The target is a bacterial DNA-binding transcriptional regulator of the MerR family. The site is a patch of its surface where helices meet strands and loops, and the binder is a 92-residue miniprotein.

Target sequence: MPNTSSTMGTFSDFLTIGEAASILGVAVSTLRNWDREGKLRAARHPVNRYRLYRRKDLELLIEQLHASADGRRG

Starting binder: SLSDEEKAKILLKEYKKNPSKTTAKAIIKVLGEELSLAVINDVLDGLPDKDIALFAKYLKKKAKKDPEKYAKQVEMVAAQFGDEPKEILYSN

Backbone model:
């Protein structure tokens, strides 16, 4: 399990890249690209460098995509 | 006397400047040494999907001969890169 230094939420607040890809319906490679592009940034596990995604960050991305598709501006 | 970690990082920098199959293969061979998961993950993340898949094939061969030694590397590569590398590592 990840070892965090102090202030991380519960493990339920973080998703592996596989879990995040499944929720968003995209390939793992897409999430790697989005992290590099800054579109959806990942934290990194300090030992194995696994990408970790905050559920809140996924929700914000989804909200932005819905606003863009709706023609709504926030 | 460069460490394997330093060799991998230098080769990745060279690959990004001038991509070639020769450099990619050199990176894959260095990653097959005893490097930390963090180094392997970071270096692979800098390669295109085709070369990550090549590493997965190399890793699969290593893991067949010594499954316990490479178990954590197999798990990391499958989880972090998914798709084709995961299919390669777990196929049969």
């Amino acid at each position: 399990m990840p070892n965090t230094s102090s202030t991380m939420g519960t493990f339920s607040d973080f998703l592996t890249i596989g879990e995040a890809a499944s929720i968003l319906g995209v390939a793992v490679s897409t999430l790697r690209n989005w992290d590099r592009e800054g579109k959806l940034r990942a934290a990194r596990h300090p030992v194995n460098r696994y990408r970790l995604y905050r559920r809140k960050d996924l929700e914000l991305l989804i909200e932005q995509l819905h606003a863009s598709a709706d023609g709504r501006r926030g | 006397s460069l460490s394997d970690e330093e060799k991998a990082k230098i080769l990745l920098k060279e690959y990004k400047k001038n991509p070639s199959k020769t450099t990619a293969k050199a990176i894959i061979k260095v990653l097959g040494e005893e490097l930390s998961l963090a180094v392997i993950n970071d270096v692979l993340d800098g390669l295109p999907d085709k070369d990550i898949a090549l590493f997965a094939k190399y890793l699969k061969k290593k893991a067949k001969k010594d499954p316990e030694k490479y178990a954590k590397q197999v798990e990391m590569v499958a989880a972090q890169f998914g798709d084709e590398p995961k299919e390669i590592l777990y196929s049969n």

Every structure and outcome here is a model's prediction, untested by experiment. The starting binder has no well-defined pose on the target. Each step makes one or more swaps in the current lead and is judged against it.

## Step 1: K72E

Does K72E make this a better binder? No, it is predicted to be no different. Reversing this charge in the binder's helix 5 leaves the pose as uncertain as before, so the starting design stays.

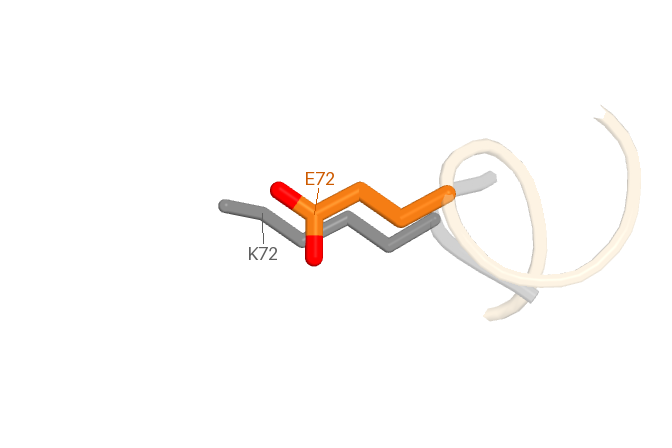
K72E, with no target residue close enough to draw; close-ups show old side chains in gray, new ones in orange and target residues in blue. Dashes in these pictures mark polar contacts in a single prediction; a bond that most other predictions lack is treated as absent in the text.

## Step 2: L47V+I52F+D83S

Is L47V+I52F+D83S stronger, weaker or unchanged? Stronger, by prediction, and it becomes the current lead. A defined pose appears, yet V47, in a binder loop, only grazes the target's R32, while F52 and S83 make no lasting contact. Direct contacts explain little, and this step cannot divide the credit.

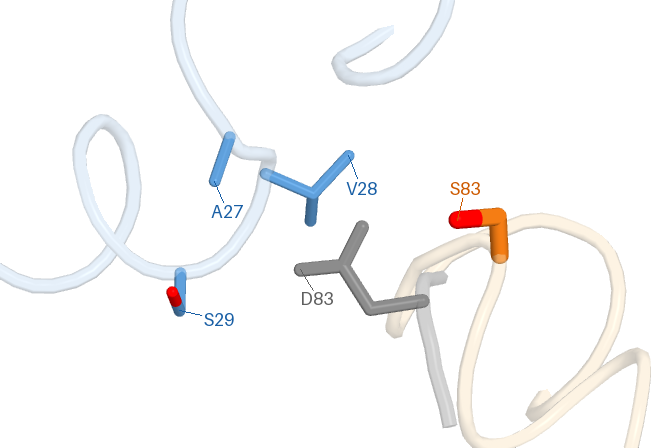
D83S beside the target's A27, V28 and S29.

## Step 3: A79D+S83D

Would A79D+S83D mature affinity? No, predicted affinity stays flat. Position 79, in helix 5, brushes the target's I17 as either residue, and loop position 83 still holds nothing steadily. Neither swap is kept.

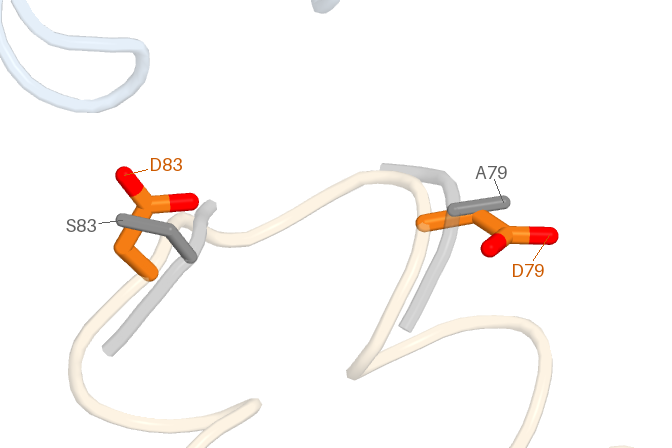
A79D+S83D, with no target residue near enough to show.

## Step 4: V47L

Does V47L improve the binder? No, it is predicted to bind worse. Restoring leucine alone loses the defined pose, so valine stays and probably contributed in step 2. Since it hardly meets the target's R32, its smaller, branched side chain may act by shaping the loop.

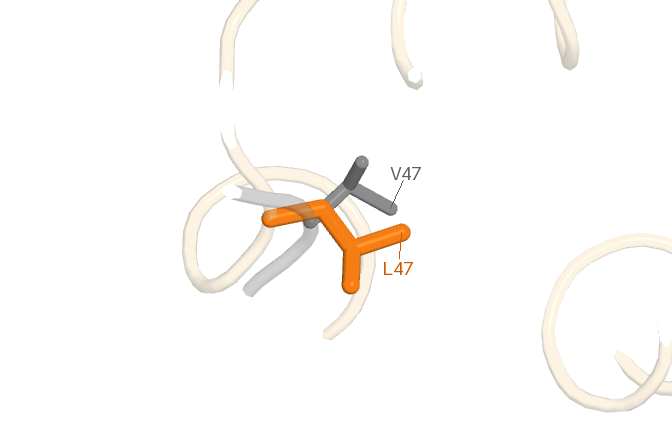
V47L, with no target residue within drawing range.

## Step 5: D49M+A79K

Where does D49M+A79K land: stronger, weaker or level? Much weaker in the model, with no reliable pose. D49, in helix 4, forms salt bridges with the target's R32 and R36 and a hydrogen bond with its N33. Methionine removes that charge, while lysine adds a positive one near an arginine-rich site. Either could hurt.

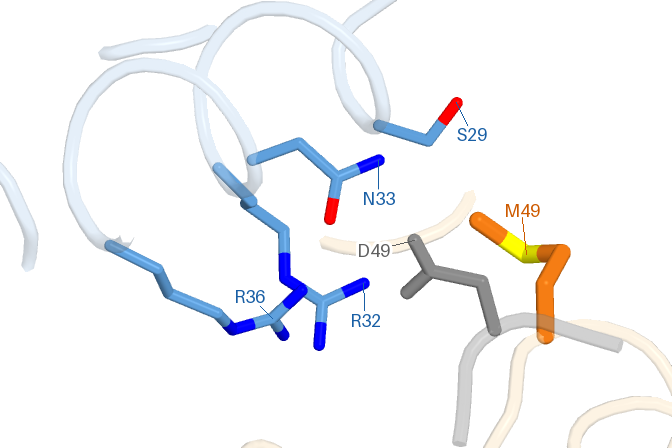
D49M, overlaid on the earlier pose, with the target's S29, R32, N33 and R36.

## Step 6: D45E+Q80M

Is D45E+Q80M an affinity-maturing change? No, predicted affinity erodes sharply and the pose is lost. D45, in helix 3, pairs with four target arginines: R32, R36, R44 and R51. Glutamate keeps the charge but may reach too far. Q80, in helix 5, rests against the target's Y50 and hydrogen-bonds to its R51 backbone, a bond methionine cannot replicate.

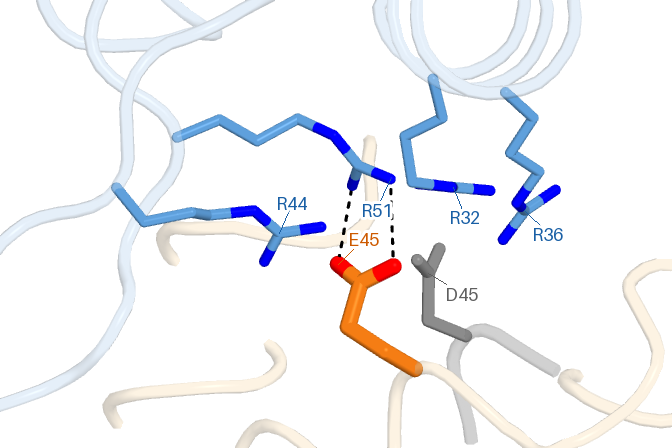
D45E among the target's R32, R36, R44 and R51.

## Step 7: S36D+Q80G

Does S36D+Q80G make a better binder? No, the model expects a worse one, without a settled pose. The binder's S36 sits in a loop with no stable target contact, so suspicion falls on glycine, which removes Q80's packing and hydrogen bond and can loosen a helix.

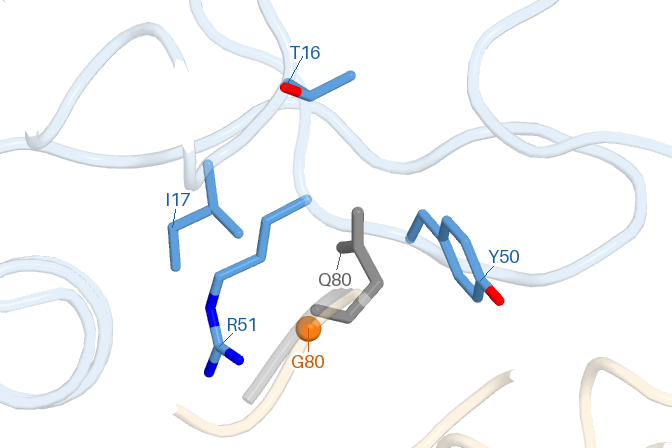
Q80G near the target's T16, I17, Y50 and R51.

## Step 8: D45V+M76V

Does D45V+M76V strengthen binding, weaken it or leave it alone? It weakens predicted binding greatly, and the pose dissolves. Valine offers no charge to the arginines around the binder's D45. In helix 5, it may also be too short to reach the target's Y50 as M76 does.

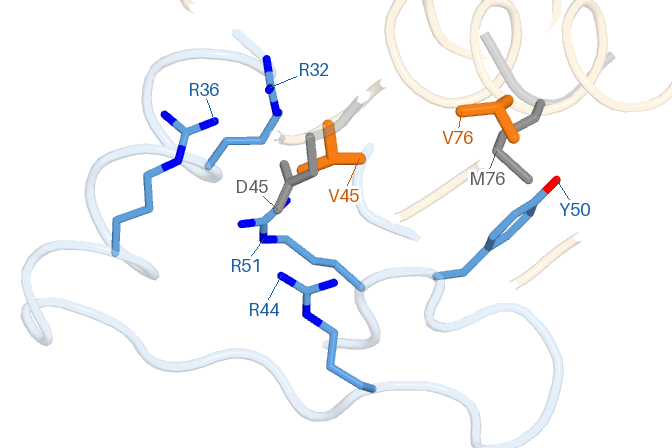
D45V+M76V, overlaid on the earlier pose, with the target's R32, R36, R44, Y50 and R51.

## Step 9: L37N

Would L37N count as affinity maturation? No, predicted affinity falls and the pose becomes uncertain. L37, in helix 3, lies against the target's N48. This single swap suggests that leucine's nonpolar bulk serves better than an amide, even beside a polar partner.

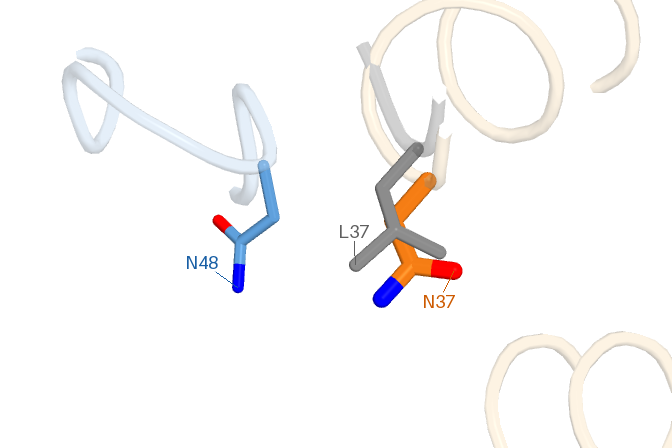
L37N next to the target's N48.

## Step 10: A38I+N41F

Is the binder better with A38I+N41F? No, it is predicted to be worse, with no clear pose. In helix 3, A38 nestles against the target's R49, and N41 hydrogen-bonds to the backbone of the target's N48 and R49. Both replacements may crowd this stretch, and phenylalanine cannot make those bonds.

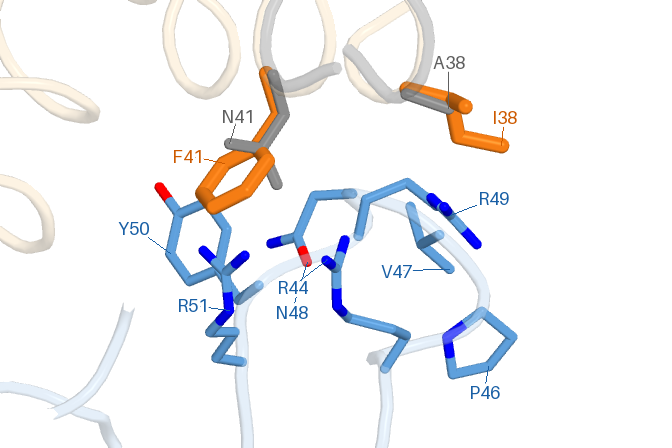
A38I+N41F facing the target's R44, N48, R49, Y50 and R51.

## Step 11: F81W+S83D

Which bin fits F81W+S83D: stronger, weaker or no change? Stronger, says the model, and both swaps join the current lead. F81, in helix 5, packs against the target's R32, whereas W81 only skims its V28. D83 gains no steady partner.

The binder's D49 and F52 now press on R32, and its A79 on the target's Y50, though the D45 bridge to R36 and the D49 bond to N33 disappear. The benefit may come from this resettling, but neither swap can claim it alone.

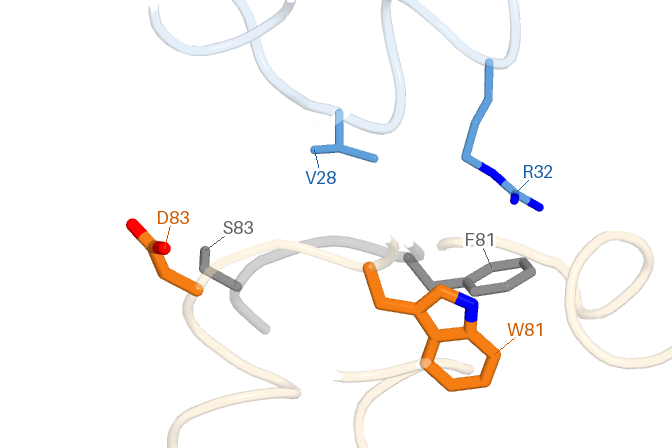
F81W+S83D with the target's V28 and R32.

## Step 12: N41Q

Does N41Q mature affinity? No, computed affinity drops steeply, and the pose goes with it. Glutamine keeps the amide but adds one methylene. The hydrogen bonds to the target's N48 and R49 backbone apparently depend on asparagine's exact reach.

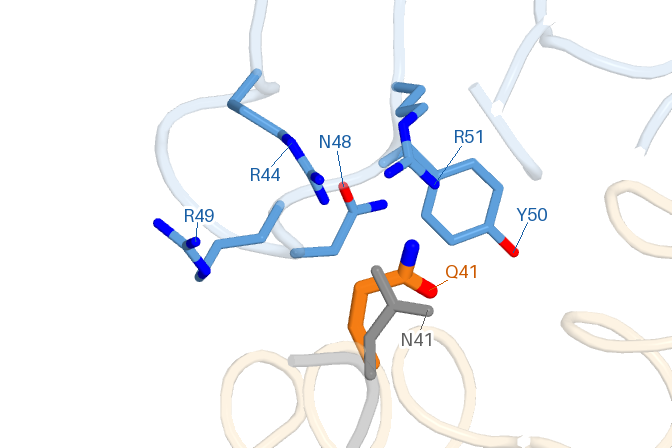
N41Q beside the target's R44, N48, R49, Y50 and R51.

## Step 13: D42Y+V47D+Q80I

Does D42Y+V47D+Q80I give a better binder? No, a far worse one is predicted, with no dependable pose. Tyrosine removes the salt bridge from D42, in helix 3, to the target's R49. Aspartate may disturb the loop where the binder's V47 backbone bonds to the target's R32. Isoleucine reshapes the side chain lying on the target's I17 and Y50. Any could be responsible.

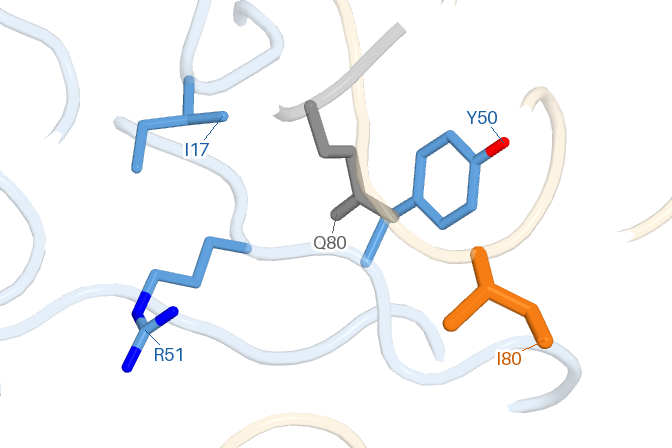
Q80I, overlaid on the earlier pose, with the target's I17, Y50 and R51.

## Step 14: A79D

Is A79D stronger, weaker or the same? Stronger in the prediction, so it is carried forward. Alanine simply rests on the target's Y50; aspartate keeps that contact and adds a hydrogen bond, a plausible source of the gain. This swap was part of the neutral pair in step 3, so its value may depend on the resettled pose.

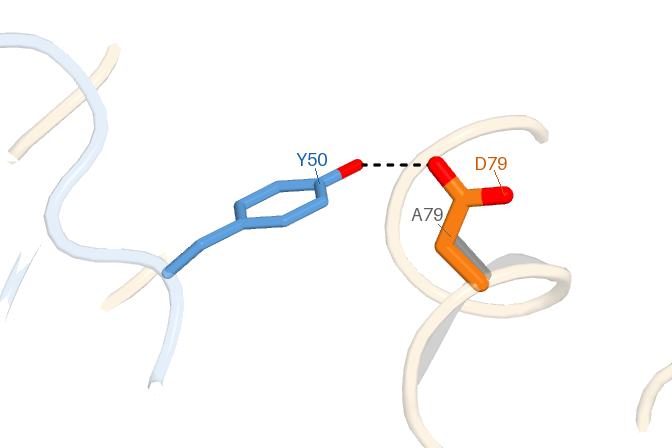
A79D against the target's Y50.

## Step 15: V47A+D49E

Would V47A+D49E raise affinity? No, modelled affinity falls a long way, and no firm pose remains. Alanine trims a loop residue that just reaches the target's R32. Glutamate preserves D49's charge but may misplace its bridges to the target's R32 and R36. Their effects cannot be separated.

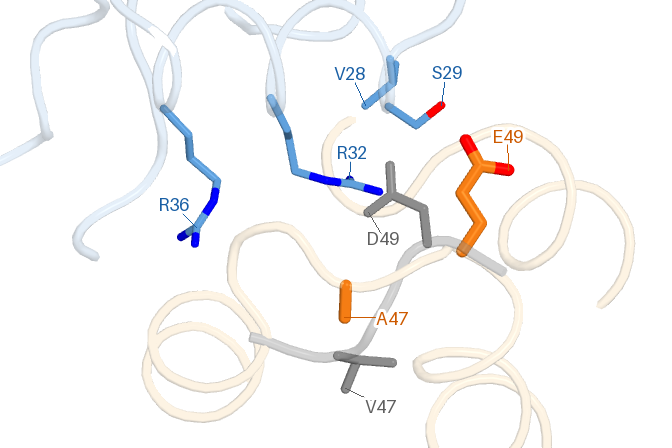
V47A+D49E near the target's V28, S29, R32 and R36.

## Step 16: D45Q+D49Y+Q80F

Does D45Q+D49Y+Q80F improve the binder? No, it is predicted to be much worse, lacking a defined pose. Two acids that pair with the target's arginines become neutral, and a bulky ring replaces glutamine against its I17 and Y50. Lost charge pairing is a likely contributor.

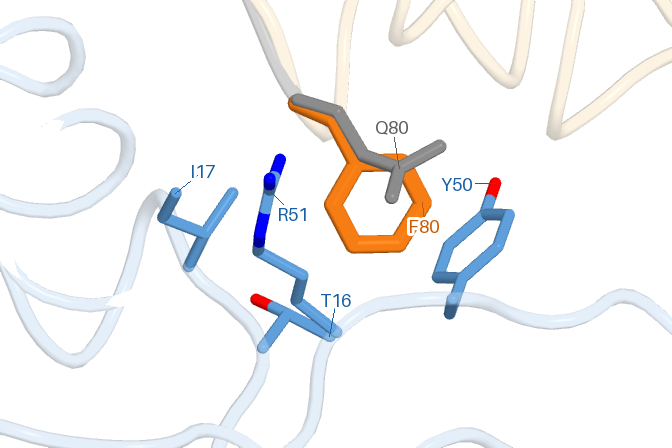
Q80F, overlaid on the earlier pose, with the target's T16, I17, Y50 and R51.

## Step 17: F52I+W81F

How does F52I+W81F sort: stronger, weaker or unchanged? Stronger, as computed, and both swaps are kept. Position 52, in helix 4, eases away from the target's R32, while F81 packs against that arginine again.

The binder's D45 regains its bridge to the target's R36, and A38 picks up the target's N48. In exchange, three links to the target go: N41 to N48, D49 to R36 and D79 to Y50. With this much trading, no single contact explains the gain.

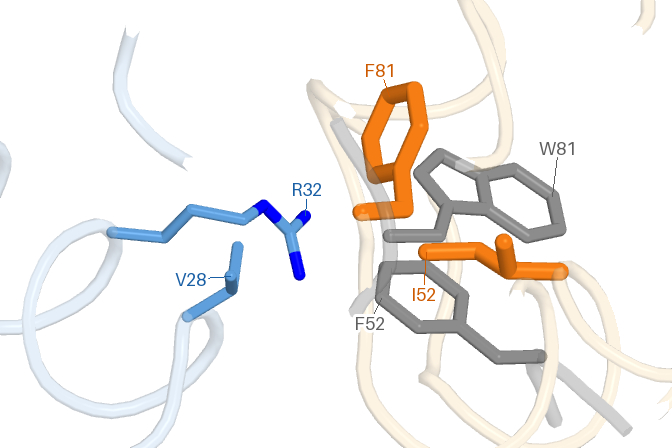
F52I+W81F with the target's V28 and R32.

## What this target wants

The design from step 17 is the best overall, predicted to bind far better than the start and with a confident interface. Only two swaps survive, L47V and A79D.

Final binder: SLSDEEKAKILLKEYKKNPSKTTAKAIIKVLGEELSLAVINDVLDGVPDKDIALFAKYLKKKAKKDPEKYAKQVEMVADQFGDEPKEILYSN

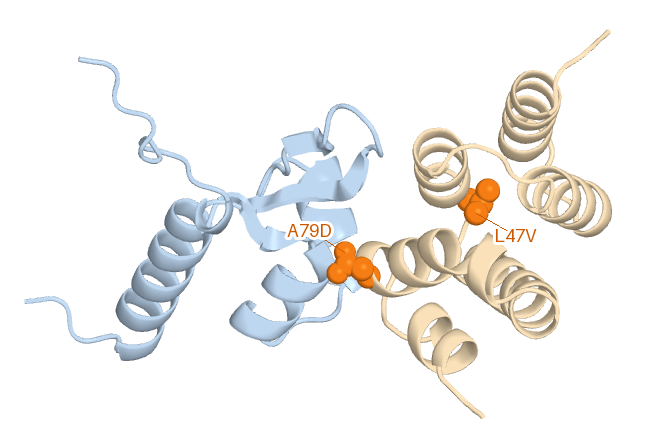
The final complex, with the target in pale blue, the binder in pale orange and side chains that differ from the start as orange spheres.

The predictions favor short acids facing the target's arginines: D45 for R32, R36, R44 and R51, D42 for R49, and D49 for R32. Every variant that lengthens or neutralizes one of them fares much worse, though always alongside other swaps.

Along helix 3, they favor nonpolar L37 against the target's N48, probably a small residue at 38, and asparagine at 41 for the target's R49 backbone. The following loop prefers valine at 47.

In helix 5, M76 and Q80 cover the target's Y50, with Q80 also bonding to its R51 backbone, while F81 packs on its R32. D79 ends up hydrogen-bonded to the target's T16 and G18, and nearby D83 to its V28 and S29.

The changes to avoid, by these predictions, are stripping the acids, replacing Q80's amide, crowding helix 3 and assuming a similar side chain will do. At position 41, one extra methylene is enough to lose the modelled pose.